# Reading the interface of a minibinder for MraZ

The target is the transcriptional regulator MraZ from Pseudodesulfovibrio, possibly a single domain of it, and the binder is an 89-residue helical miniprotein.

Target sequence: MKFRGHAHRSLDDKGRLILPPSFKDLILENVPEGYIVLTVFNNQVIGITPTQWDHIESEIEKIKAPDPDVEETKLMLYACYTEVAVNKQGRIALPAQLRKTGGLESDVEVMGAGNHFQIRPAGSFEELMSRRRNIAPQMAEYNVDLKL

Starting design: LPPPSPALLARLASYSEERRESLQALLQAAIEAPDEELEELDREQAAQAQQGGGGEQQQQLRQQQQRRRRRRRRRLKPVKEFLEAFQAT

Folding the sequences together gives this model.
């Protein structure tokens, strides 16, 4: 299951948004629990499946060292954890504290990132597009050729 | 989520009063946030009880409610413990 693509969305007065149709369809077809997990990672609001959350929790709990950066990361993952239902129209509710933590206002961008999606402030996609990089030389160093 | 290490406690103690208040509000909101799915399951349970619905459906709803409550308790216990340690600083 892979989340691909990007869409601009508006939050309603109650902090709800409509997922891109392809994201909704993927979730409704492949997530029998009927909910997704929203949380914060790297200051980014992310949406993941319950299965992906179980994997993340299993992995992050392996880190035992008293590293305050890791501890803050664990704290944010747990404190911002929210189970949100996905209805037939693809509507999800973003809790007020999650919106505040993620810097989300009435306009947001929903971006697929493979095994998860991101909900980002408006304008963040244009910022990414403004970065001009030719990655082909670096991919060749890793023996990767996209044939583009 | 383990209890905060001395290094993290020192970092938290160095936060401005505003940043500490924001973190405390976030942790409190996480603990106090209503579980809308449990509320929906509770409404479904009440509606079936009024209609005299079949025992198998009522038992399935009760099991869903119990599993979701247990999951929520497990998730929130370490957050509550962290908040207590944070407030003691």
């Amino acid at each position: 299951m892979k989340f691909r693509g990007h869409a601009h969305r508006s939050l309603d007065d109650k902090g709800r948004l409509i997922l891109p149709p392809s994201f909704k369809d993927l979730i409704l077809e492949n997530v029998p629990e009927g909910y997704i997990v929203l949380t914060v990672f790297n200051n980014q609001v992310i949406g993941i499946t319950p299965t992906q959350w179980d994997h993340i929790e299993s992995e992050i709990e392996k880190i035992k060292a008293p590293d305050p950066d890791v501890e803050e990361t664990k704290l944010m993952l747990y404190a911002c954890y929210t189970e949100v239902a996905v209805n037939k129209q693809g509507r999800i509710a973003l809790p007020a504290q999650l919106r505040k933590t993620g810097g989300l206002e009435s306009d947001v961008e929903v971006m697929g990132a493979g095994n998860h999606f991101q909900i980002r402030p408006a304008g963040s996609f244009e910022e990414l597009m403004s970065r001009r990089r030719n990655i082909a030389p670096q991919m060749a160093e890793y023996n990767v050729d996209l044939k583009l | 989520l383990p209890p905060p290490s001395p290094a993290l406690l020192a970092r938290l103690a160095s936060y401005s009063e505003e940043r500490r208040e924001s973190l405390q509000a976030l942790l409190q909101a996480a603990i106090e946030a209503p579980d809308e799915e449990l509320e929906e399951l509770d409404r479904e349970q009440a509606a079936q009880a009024q209609q005299g619905g079949g025992g198998e459906q009522q038992q399935q709803l009760r099991q869903q409610q119990q599993r979701r409550r247990r999951r929520r308790r497990r998730r929130l216990k370490p957050v509550k413990e962290f908040l207590e340690a944070f407030q003691a600083t």

All structures and binding effects here come from computation, and none is a laboratory measurement.

The starting binder lies along the target's helical surface from Pro68 to Cys80. Binder Leu8, Arg11 and Tyr15 address an acidic patch formed by target Asp69, Glu71 and Glu72. Binder Leu23, Leu27 and Phe82 gather around target Leu75, while binder Leu26 reaches target Met76, Cys80 and Gln97. From helix 4, binder Arg68 and Arg71 form salt bridges with target Glu83, and binder Arg75 rests against target Tyr81.

Substitutions always refer to the binder. Each mutant is made from, and compared with, the best design so far, called the parent.

## Helix 2 and the polar contacts

What happens when helix 2 receives A25N and L27E? The mutant is predicted to weaken binding greatly and is discarded. In the parent, binder Ala25 only grazes target Gln97, whereas binder Leu27 lies against target Leu75. The mutant has no reliable modelled placement, so its contacts are unknown. A carboxylate beside a hydrophobic leucine is a plausible cause, though the asparagine may contribute.

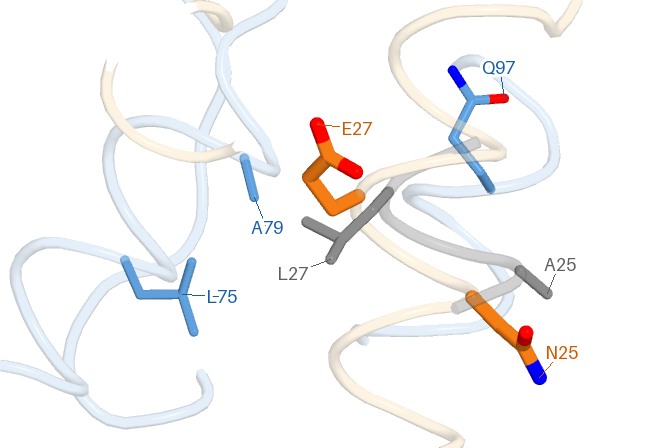
L27E and A25N are shown near target Leu75, Ala79 and Gln97, with old side chains gray, new ones orange and target residues blue. Throughout, dashed lines are the polar contacts of just the one model drawn; only those that persist from model to model count as bonds in the text.

How does the binder respond to L26V with R71W? Predicted binding is reduced, and the parent stays. Binder Leu26 spans target Met76, Cys80 and Gln97, and binder Arg71 pairs with target Glu83. The mutant cannot be positioned with confidence. Valine has less reach than leucine and tryptophan cannot form a salt bridge, so either could be responsible.

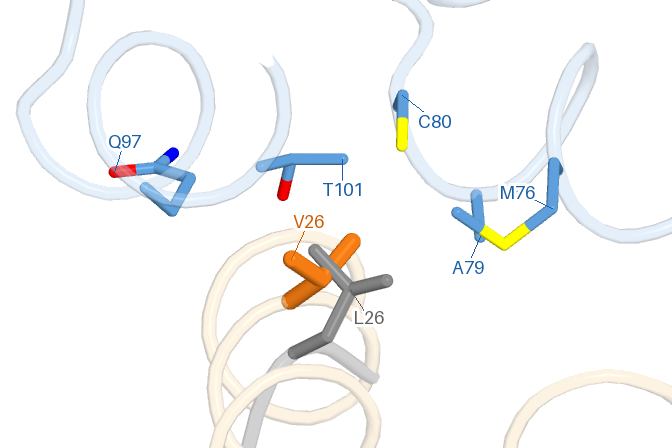
L26V is shown with target Met76, Ala79, Cys80, Gln97 and Thr101.

What follows from pairing Y15L with R68M? This mutant ranks far lower and is set aside. The parent's loop residue Tyr15 hydrogen-bonds to target Glu72, and its Arg68 forms a salt bridge with target Glu83. Neither replacement can make such a bond, but without a trustworthy model of the complex, the cost of each is unknown.

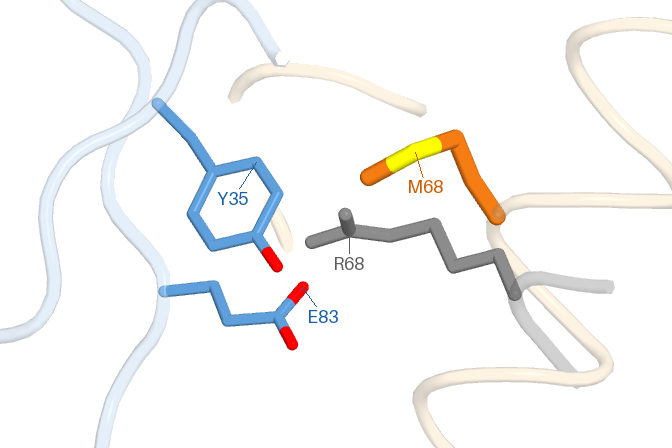
R68M is shown with target Tyr35 and Glu83.

## Around target Glu72 and Ala79

What does L8F do in helix 1? It is predicted to strengthen binding, and the mutant becomes the parent. Binder Phe8 meets the same target residues as leucine: Pro68, Glu71 and Glu72. Nearby, binder Arg19 gains a salt bridge with target Glu72, while binder Arg11 loses its close packing against that residue. The broader ring may fit this surface better in this arrangement.

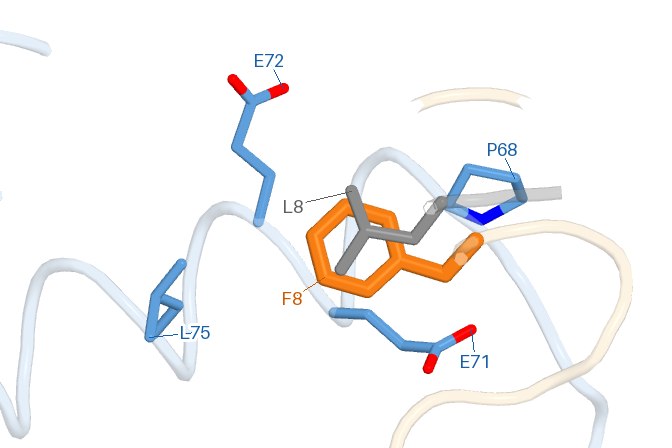
L8F is shown with target Pro68, Glu71, Glu72 and Leu75.

How do R11H and F82N affect the complex? Predicted binding is essentially unchanged, so the parent is kept. Binder His11 stays against target Pro68 but lacks arginine's salt bridges to target Asp69 and Glu72. Binder Asn82 touches target Leu75, as phenylalanine does. Binder Glu37 gains contact with target Val84, and binder Ala7 leaves target Pro68. Those salt bridges seem dispensable here, unless another change offsets their loss.

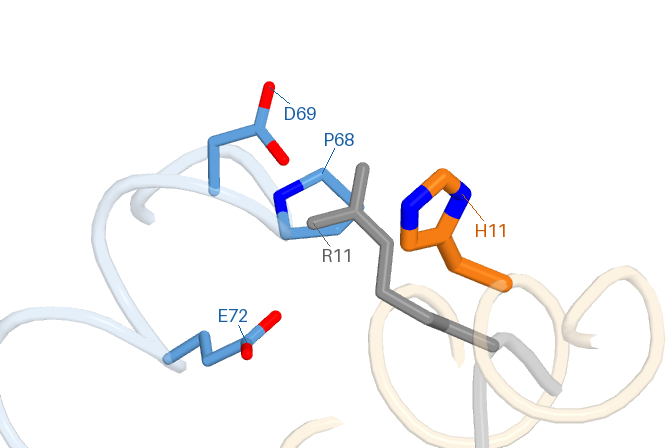
R11H is shown with target Pro68, Asp69 and Glu72.

What comes of R19K and A30V in helix 2? The pair is predicted to stabilize the complex, and both are carried forward. Binder Lys19 only brushes target Glu72, where arginine forms a salt bridge. Binder Val30 lightly touches target Ala79 and Gln97, replacing alanine's steadier contact with Ala79. Binder Leu27, Arg68 and Val79 also lose their links to target Leu75, Glu83 and Tyr78, respectively. The contacts do not explain the gain.

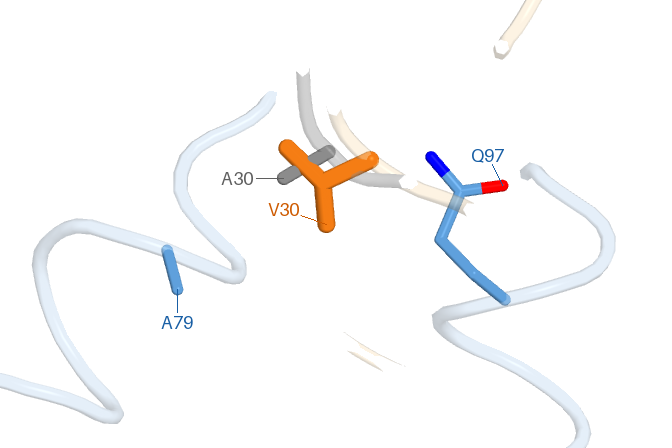
A30V is shown with target Ala79 and Gln97.

## Helices 3 and 4 and the binder's N-terminus

What is the effect of L41H with P78A? The mutant ranks higher and becomes the parent. Neither original residue holds a steady target contact. Now binder His41, in helix 3, grazes target Glu33, and binder Ala78 sits against target Tyr78. The binder shifts, bringing its Ser5 to target Pro66 and its Leu27 back to target Leu75, while its Leu1 leaves target Leu75 and Tyr78. Removing a proline may let helix 4 form more regularly, although the two substitutions cannot be separated.

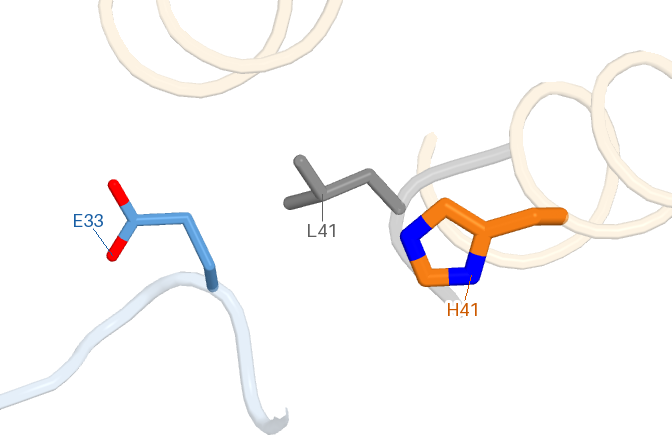
L41H is shown near target Glu33, with the old binder overlaid on the new pose.

How does the design fare with S5Q and F86T? Predicted binding is sharply reduced, and neither is retained. Binder Gln5 keeps serine's contact with target Pro66 and adds packing and a backbone hydrogen bond with target Glu71. Binder Thr86 gives up phenylalanine's contact with target Leu75. As the binder moves, its Arg11 loses target Glu72 and its Leu26 loses target Gln97. Reduced hydrophobic cover of target Leu75 may be part of the cost.

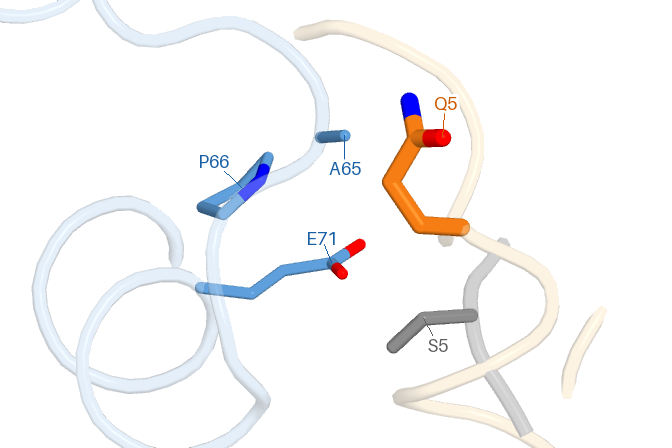
S5Q is shown with target Ala65, Pro66 and Glu71.

What about F8E together with R75Y? They are predicted to destabilize the complex severely and are dropped. Binder Glu8 still touches target Glu71, putting like charges together. Binder Tyr75 keeps contact with target Tyr81 and trades arginine's packing against target Tyr78 for a hydrogen bond to its backbone. The binder shifts, and its Arg11 loses the salt bridge to target Asp69 while gaining one to target Glu71. Charge repulsion is a reasonable suspect, but the tyrosine may also matter.

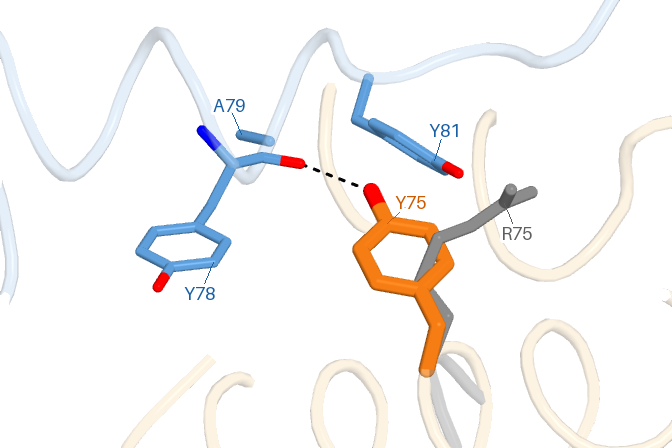
R75Y is shown with target Tyr78, Ala79 and Tyr81, with the old binder overlaid on the new pose.

What does R75K do by itself? It is predicted to weaken binding, so arginine stays. Binder Arg75 lies against target Tyr78 and Tyr81, whereas lysine reaches only Tyr81. This comes despite new bonds from binder His41 to the backbone of target Gly34 and from binder Arg67 to target Glu33. Since the charge is preserved, arginine's flat guanidinium group probably suits this aromatic site better than lysine's small amino group.

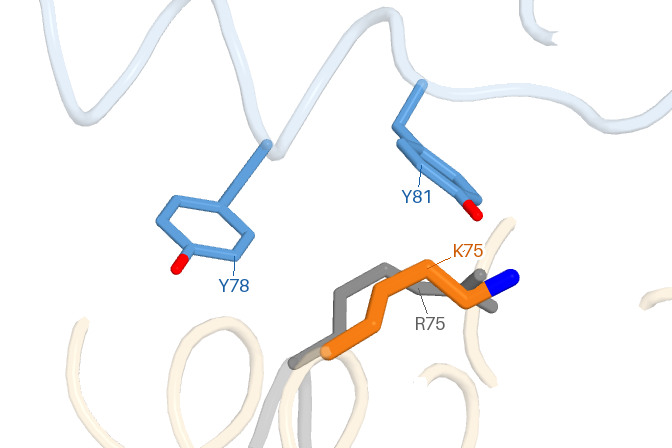
R75K is shown with target Tyr78 and Tyr81.

## From target Pro68 to Tyr81

How do L1S and A7P change matters? Predicted binding is improved, and this mutant is the new parent. Binder position 1 has no steady target contact before or after, and binder Pro7 meets target Pro68 as alanine does. Farther away, binder Leu26 gains target Ala79, binder Val79 regains target Tyr78, and binder Gln45 hydrogen-bonds to the backbone of target Glu33. Some contacts lapse, including binder Leu27 with target Leu75. Proline may steady the start of helix 1, but neither substitution is tested alone.

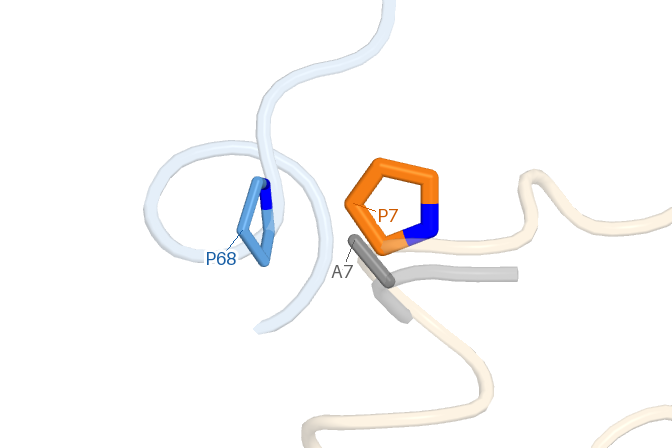
A7P is shown with target Pro68.

What happens with A29D and R75K? The mutant ranks lower and is not kept. Binder Asp29 just reaches target Gln97, where alanine has no steady contact. In this parent, binder Arg75 hydrogen-bonds to the backbone of target Tyr78, Ala79 and Tyr81. Lysine still lies against both tyrosines but makes none of these bonds, suggesting that arginine's hydrogen-bond donors matter alongside its shape.

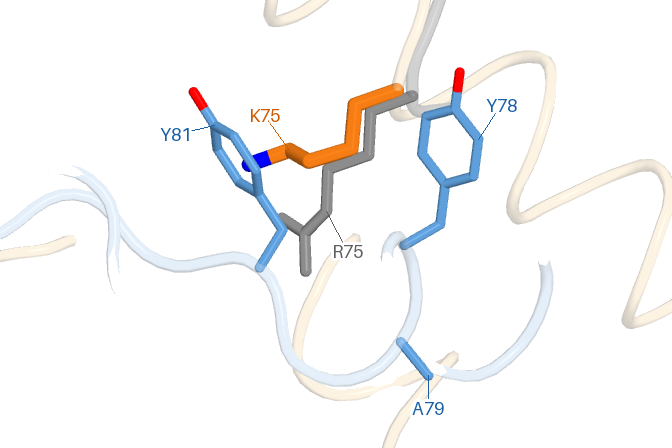
R75K is shown with target Tyr78, Ala79 and Tyr81.

What is the result of Y15F with L26I? The mutant ranks about level with the parent, which stays. Binder Phe15 replaces tyrosine's hydrogen bond to target Glu72 with simple packing, and binder Ile26 keeps leucine's contacts with target Ala79 and Gln97. Binder Leu23 and Leu27 gain target Met76 and Leu75, respectively, while helix 3 loses its hold on target Glu33 and Gly34. These changes may balance, and the hydroxyl does not appear essential.

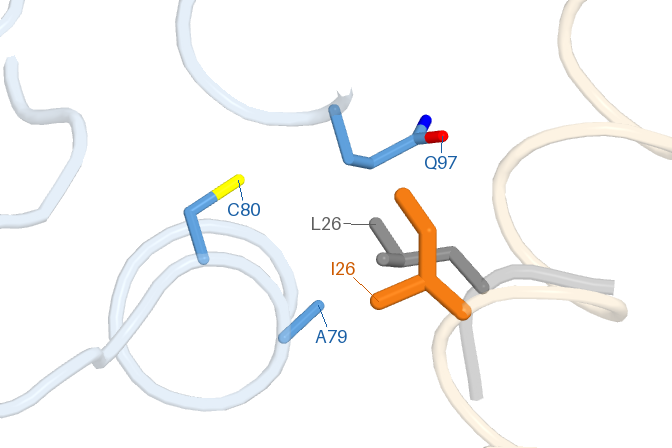
L26I is shown with target Ala79, Cys80 and Gln97.

How does L38A combine with R75K? Together they are predicted to destabilize the complex, and the parent stands. The binder's loop residue Leu38 nestles among target Tyr35, Glu83, Val84 and Ala85, none of which alanine steadily reaches. Binder Lys75 retains packing and a backbone hydrogen bond with target Tyr81 but loses target Tyr78 and Ala79. Because R75K is unfavorable alone, the separate cost of shortening Leu38 is uncertain.

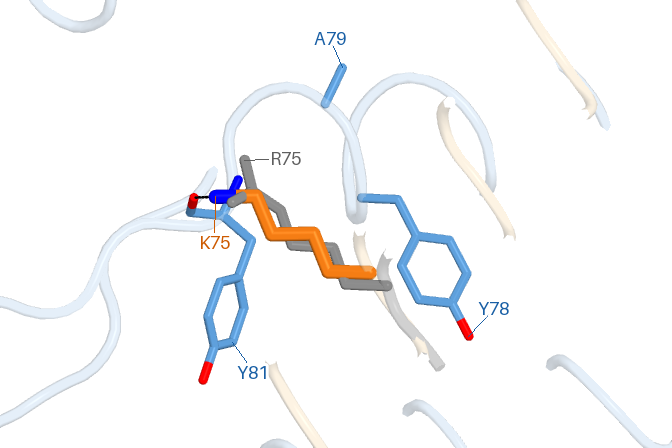
R75K, from the mutant also carrying L38A, is shown with target Tyr78, Ala79 and Tyr81.

What do R75K and E81L do within helix 4? Predicted binding is reduced, and both are left behind. Binder position 81 makes no steady target contact as glutamate or leucine. Binder Lys75 touches target Tyr78 and Tyr81 but lacks arginine's backbone hydrogen bonds. New hydrogen bonds from binder Ser1 to target Lys74 and from binder Ser5 to target Glu71 apparently do not compensate.

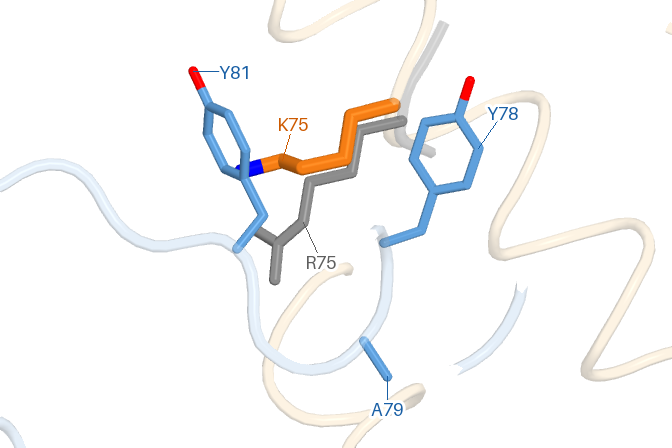
R75K, from the mutant also carrying E81L, is shown with target Tyr78, Ala79 and Tyr81.

## The central surface and its flanks

What is the effect of L27A with F82L? The pair is predicted to weaken binding greatly and is rejected. Binder Ala27 loses leucine's contact with target Ala79. Binder Leu82 keeps target Leu75 but, unlike phenylalanine, misses target Lys74. Binder Arg75 also loses its hydrogen bond to the backbone of target Tyr78. Shrinking both side chains may loosen the central packing. Since asparagine at binder position 82 is tolerated in an earlier mutant, L27A is the stronger suspect.

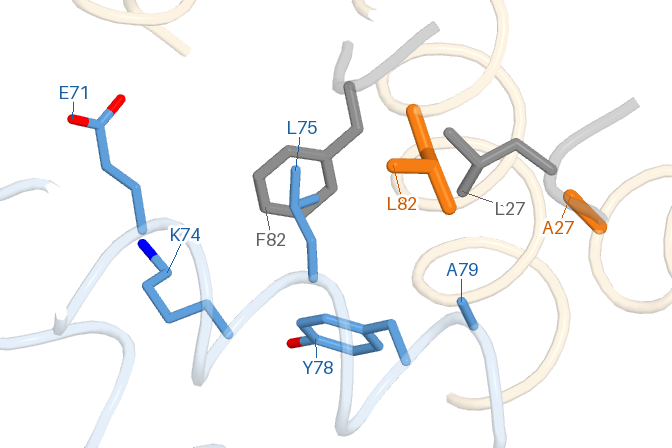
F82L and L27A are shown with target Glu71, Lys74, Leu75, Tyr78 and Ala79.

How does the complex respond to F8I and R71L? The mutant ranks far lower, so the parent remains. Binder Phe8 rests against target Glu71. Binder Arg71 by now hydrogen-bonds to target Tyr35, lies against target Pro50 and Trp53, and forms a salt bridge with target Asp54. No dependable arrangement emerges for the mutant. Leucine cannot supply those polar bonds, though the branched isoleucine could also be at fault.

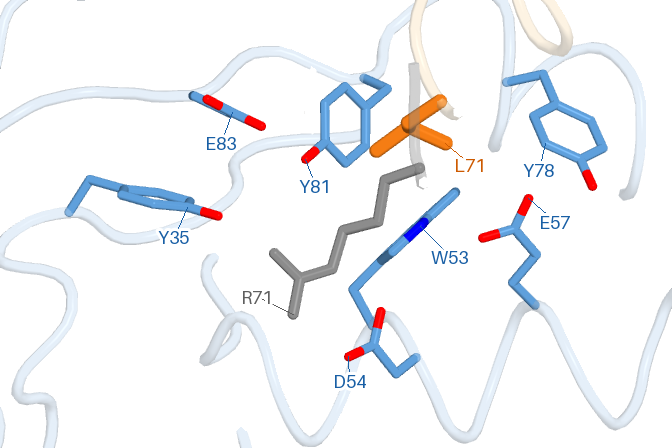
R71L is shown with target Tyr35, Trp53, Asp54, Glu57, Tyr78, Tyr81 and Glu83.

What does the reversal F8L do? Predicted binding is about unchanged, and phenylalanine is retained. Either binder residue contacts target Glu71. With leucine, binder Ser5 trades target Pro66 for a hydrogen bond to target Glu71, and binder Pro7 and Arg11 gain packing with target Asp67 and Glu72, respectively. The earlier advantage of phenylalanine therefore seems to depend on the surrounding design.

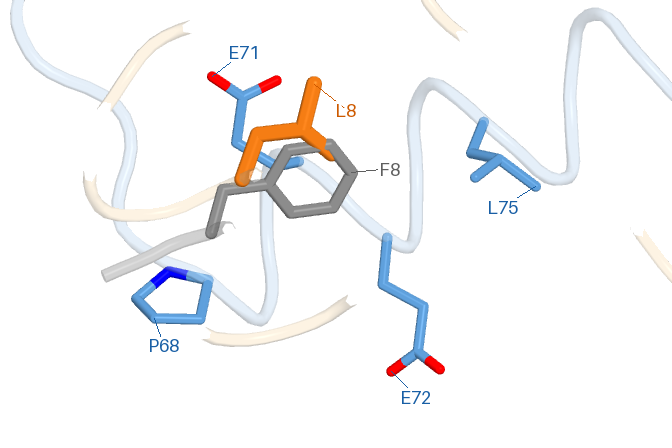
F8L is shown with target Pro68, Glu71, Glu72 and Leu75.

What does E36L do in the loop before helix 3? The mutant ranks much the same and is not adopted. Neither side chain makes steady contact with the target, and the only difference in contacts is that binder Val79 leaves target Tyr78. A hydrophobic residue probably has little to offer this far from the target.

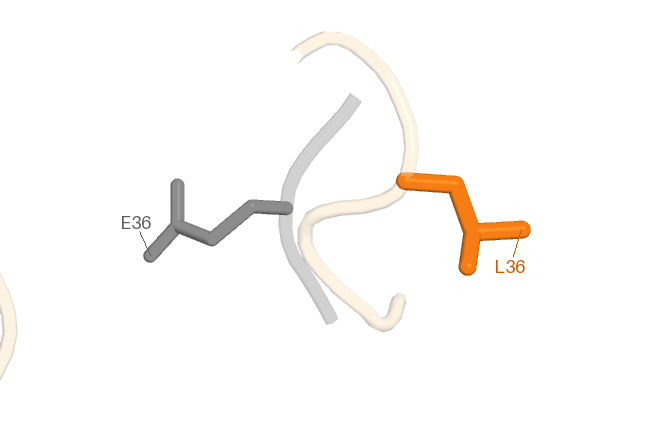
E36L is shown with the old binder overlaid on the new pose and no target residue close enough to draw.

## What MraZ asks of a binder

The best design carries L1S, A7P, L8F, R19K, A30V, L41H and P78A. It ranks far higher than the starting design, and its interface is predicted with confidence.

Final design: SPPPSPPFLARLASYSEEKRESLQALLQAVIEAPDEELEEHDREQAAQAQQGGGGEQQQQLRQQQQRRRRRRRRRLKAVKEFLEAFQAT

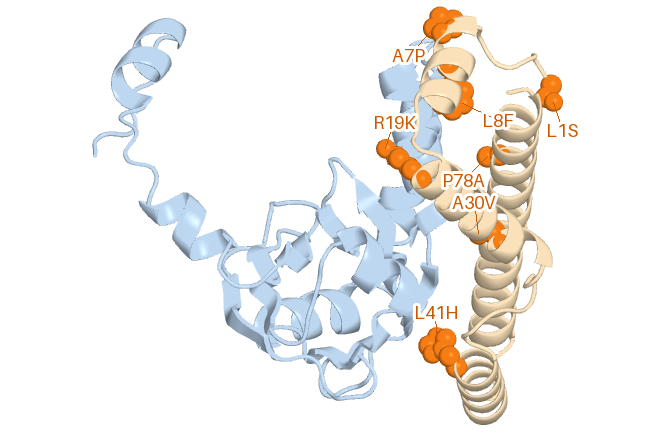
The whole final complex is shown with the target pale blue, the binder pale orange and side chains that differ from the start as orange spheres.

The predictions most clearly favor arginine at binder position 75, against target Tyr78 and Tyr81 and bonded to the nearby backbone. Every mutant replacing it ranks lower, even with lysine. Binder Arg68, Arg71 and Arg74 pair with target Glu83, Asp54 and Glu57, respectively. Mutants replacing Arg68 or Arg71 also rank lower, though each carries a second substitution.

At the center, the models favor hydrophobic side chains: leucine or isoleucine at binder position 26 and leucine at 27 for target Ala79, alanine at 78 for target Tyr78, and phenylalanine at 86 for target Leu75, which binder Phe82 also covers. Binder Leu38 extends the packing to the target's strands, and binder His41 and Gln45 bond to the backbone around target Glu33. Much of this support comes from paired substitutions.

Near the acidic patch, the predictions favor phenylalanine or leucine at binder position 8 and accommodate proline at 7, while the polar bonds of binder Arg11 and Tyr15 appear negotiable. They argue against acidic residues at binder positions 8 and 27, against shrinking the central hydrophobic side chains, and against assuming that any positive charge can stand in for arginine.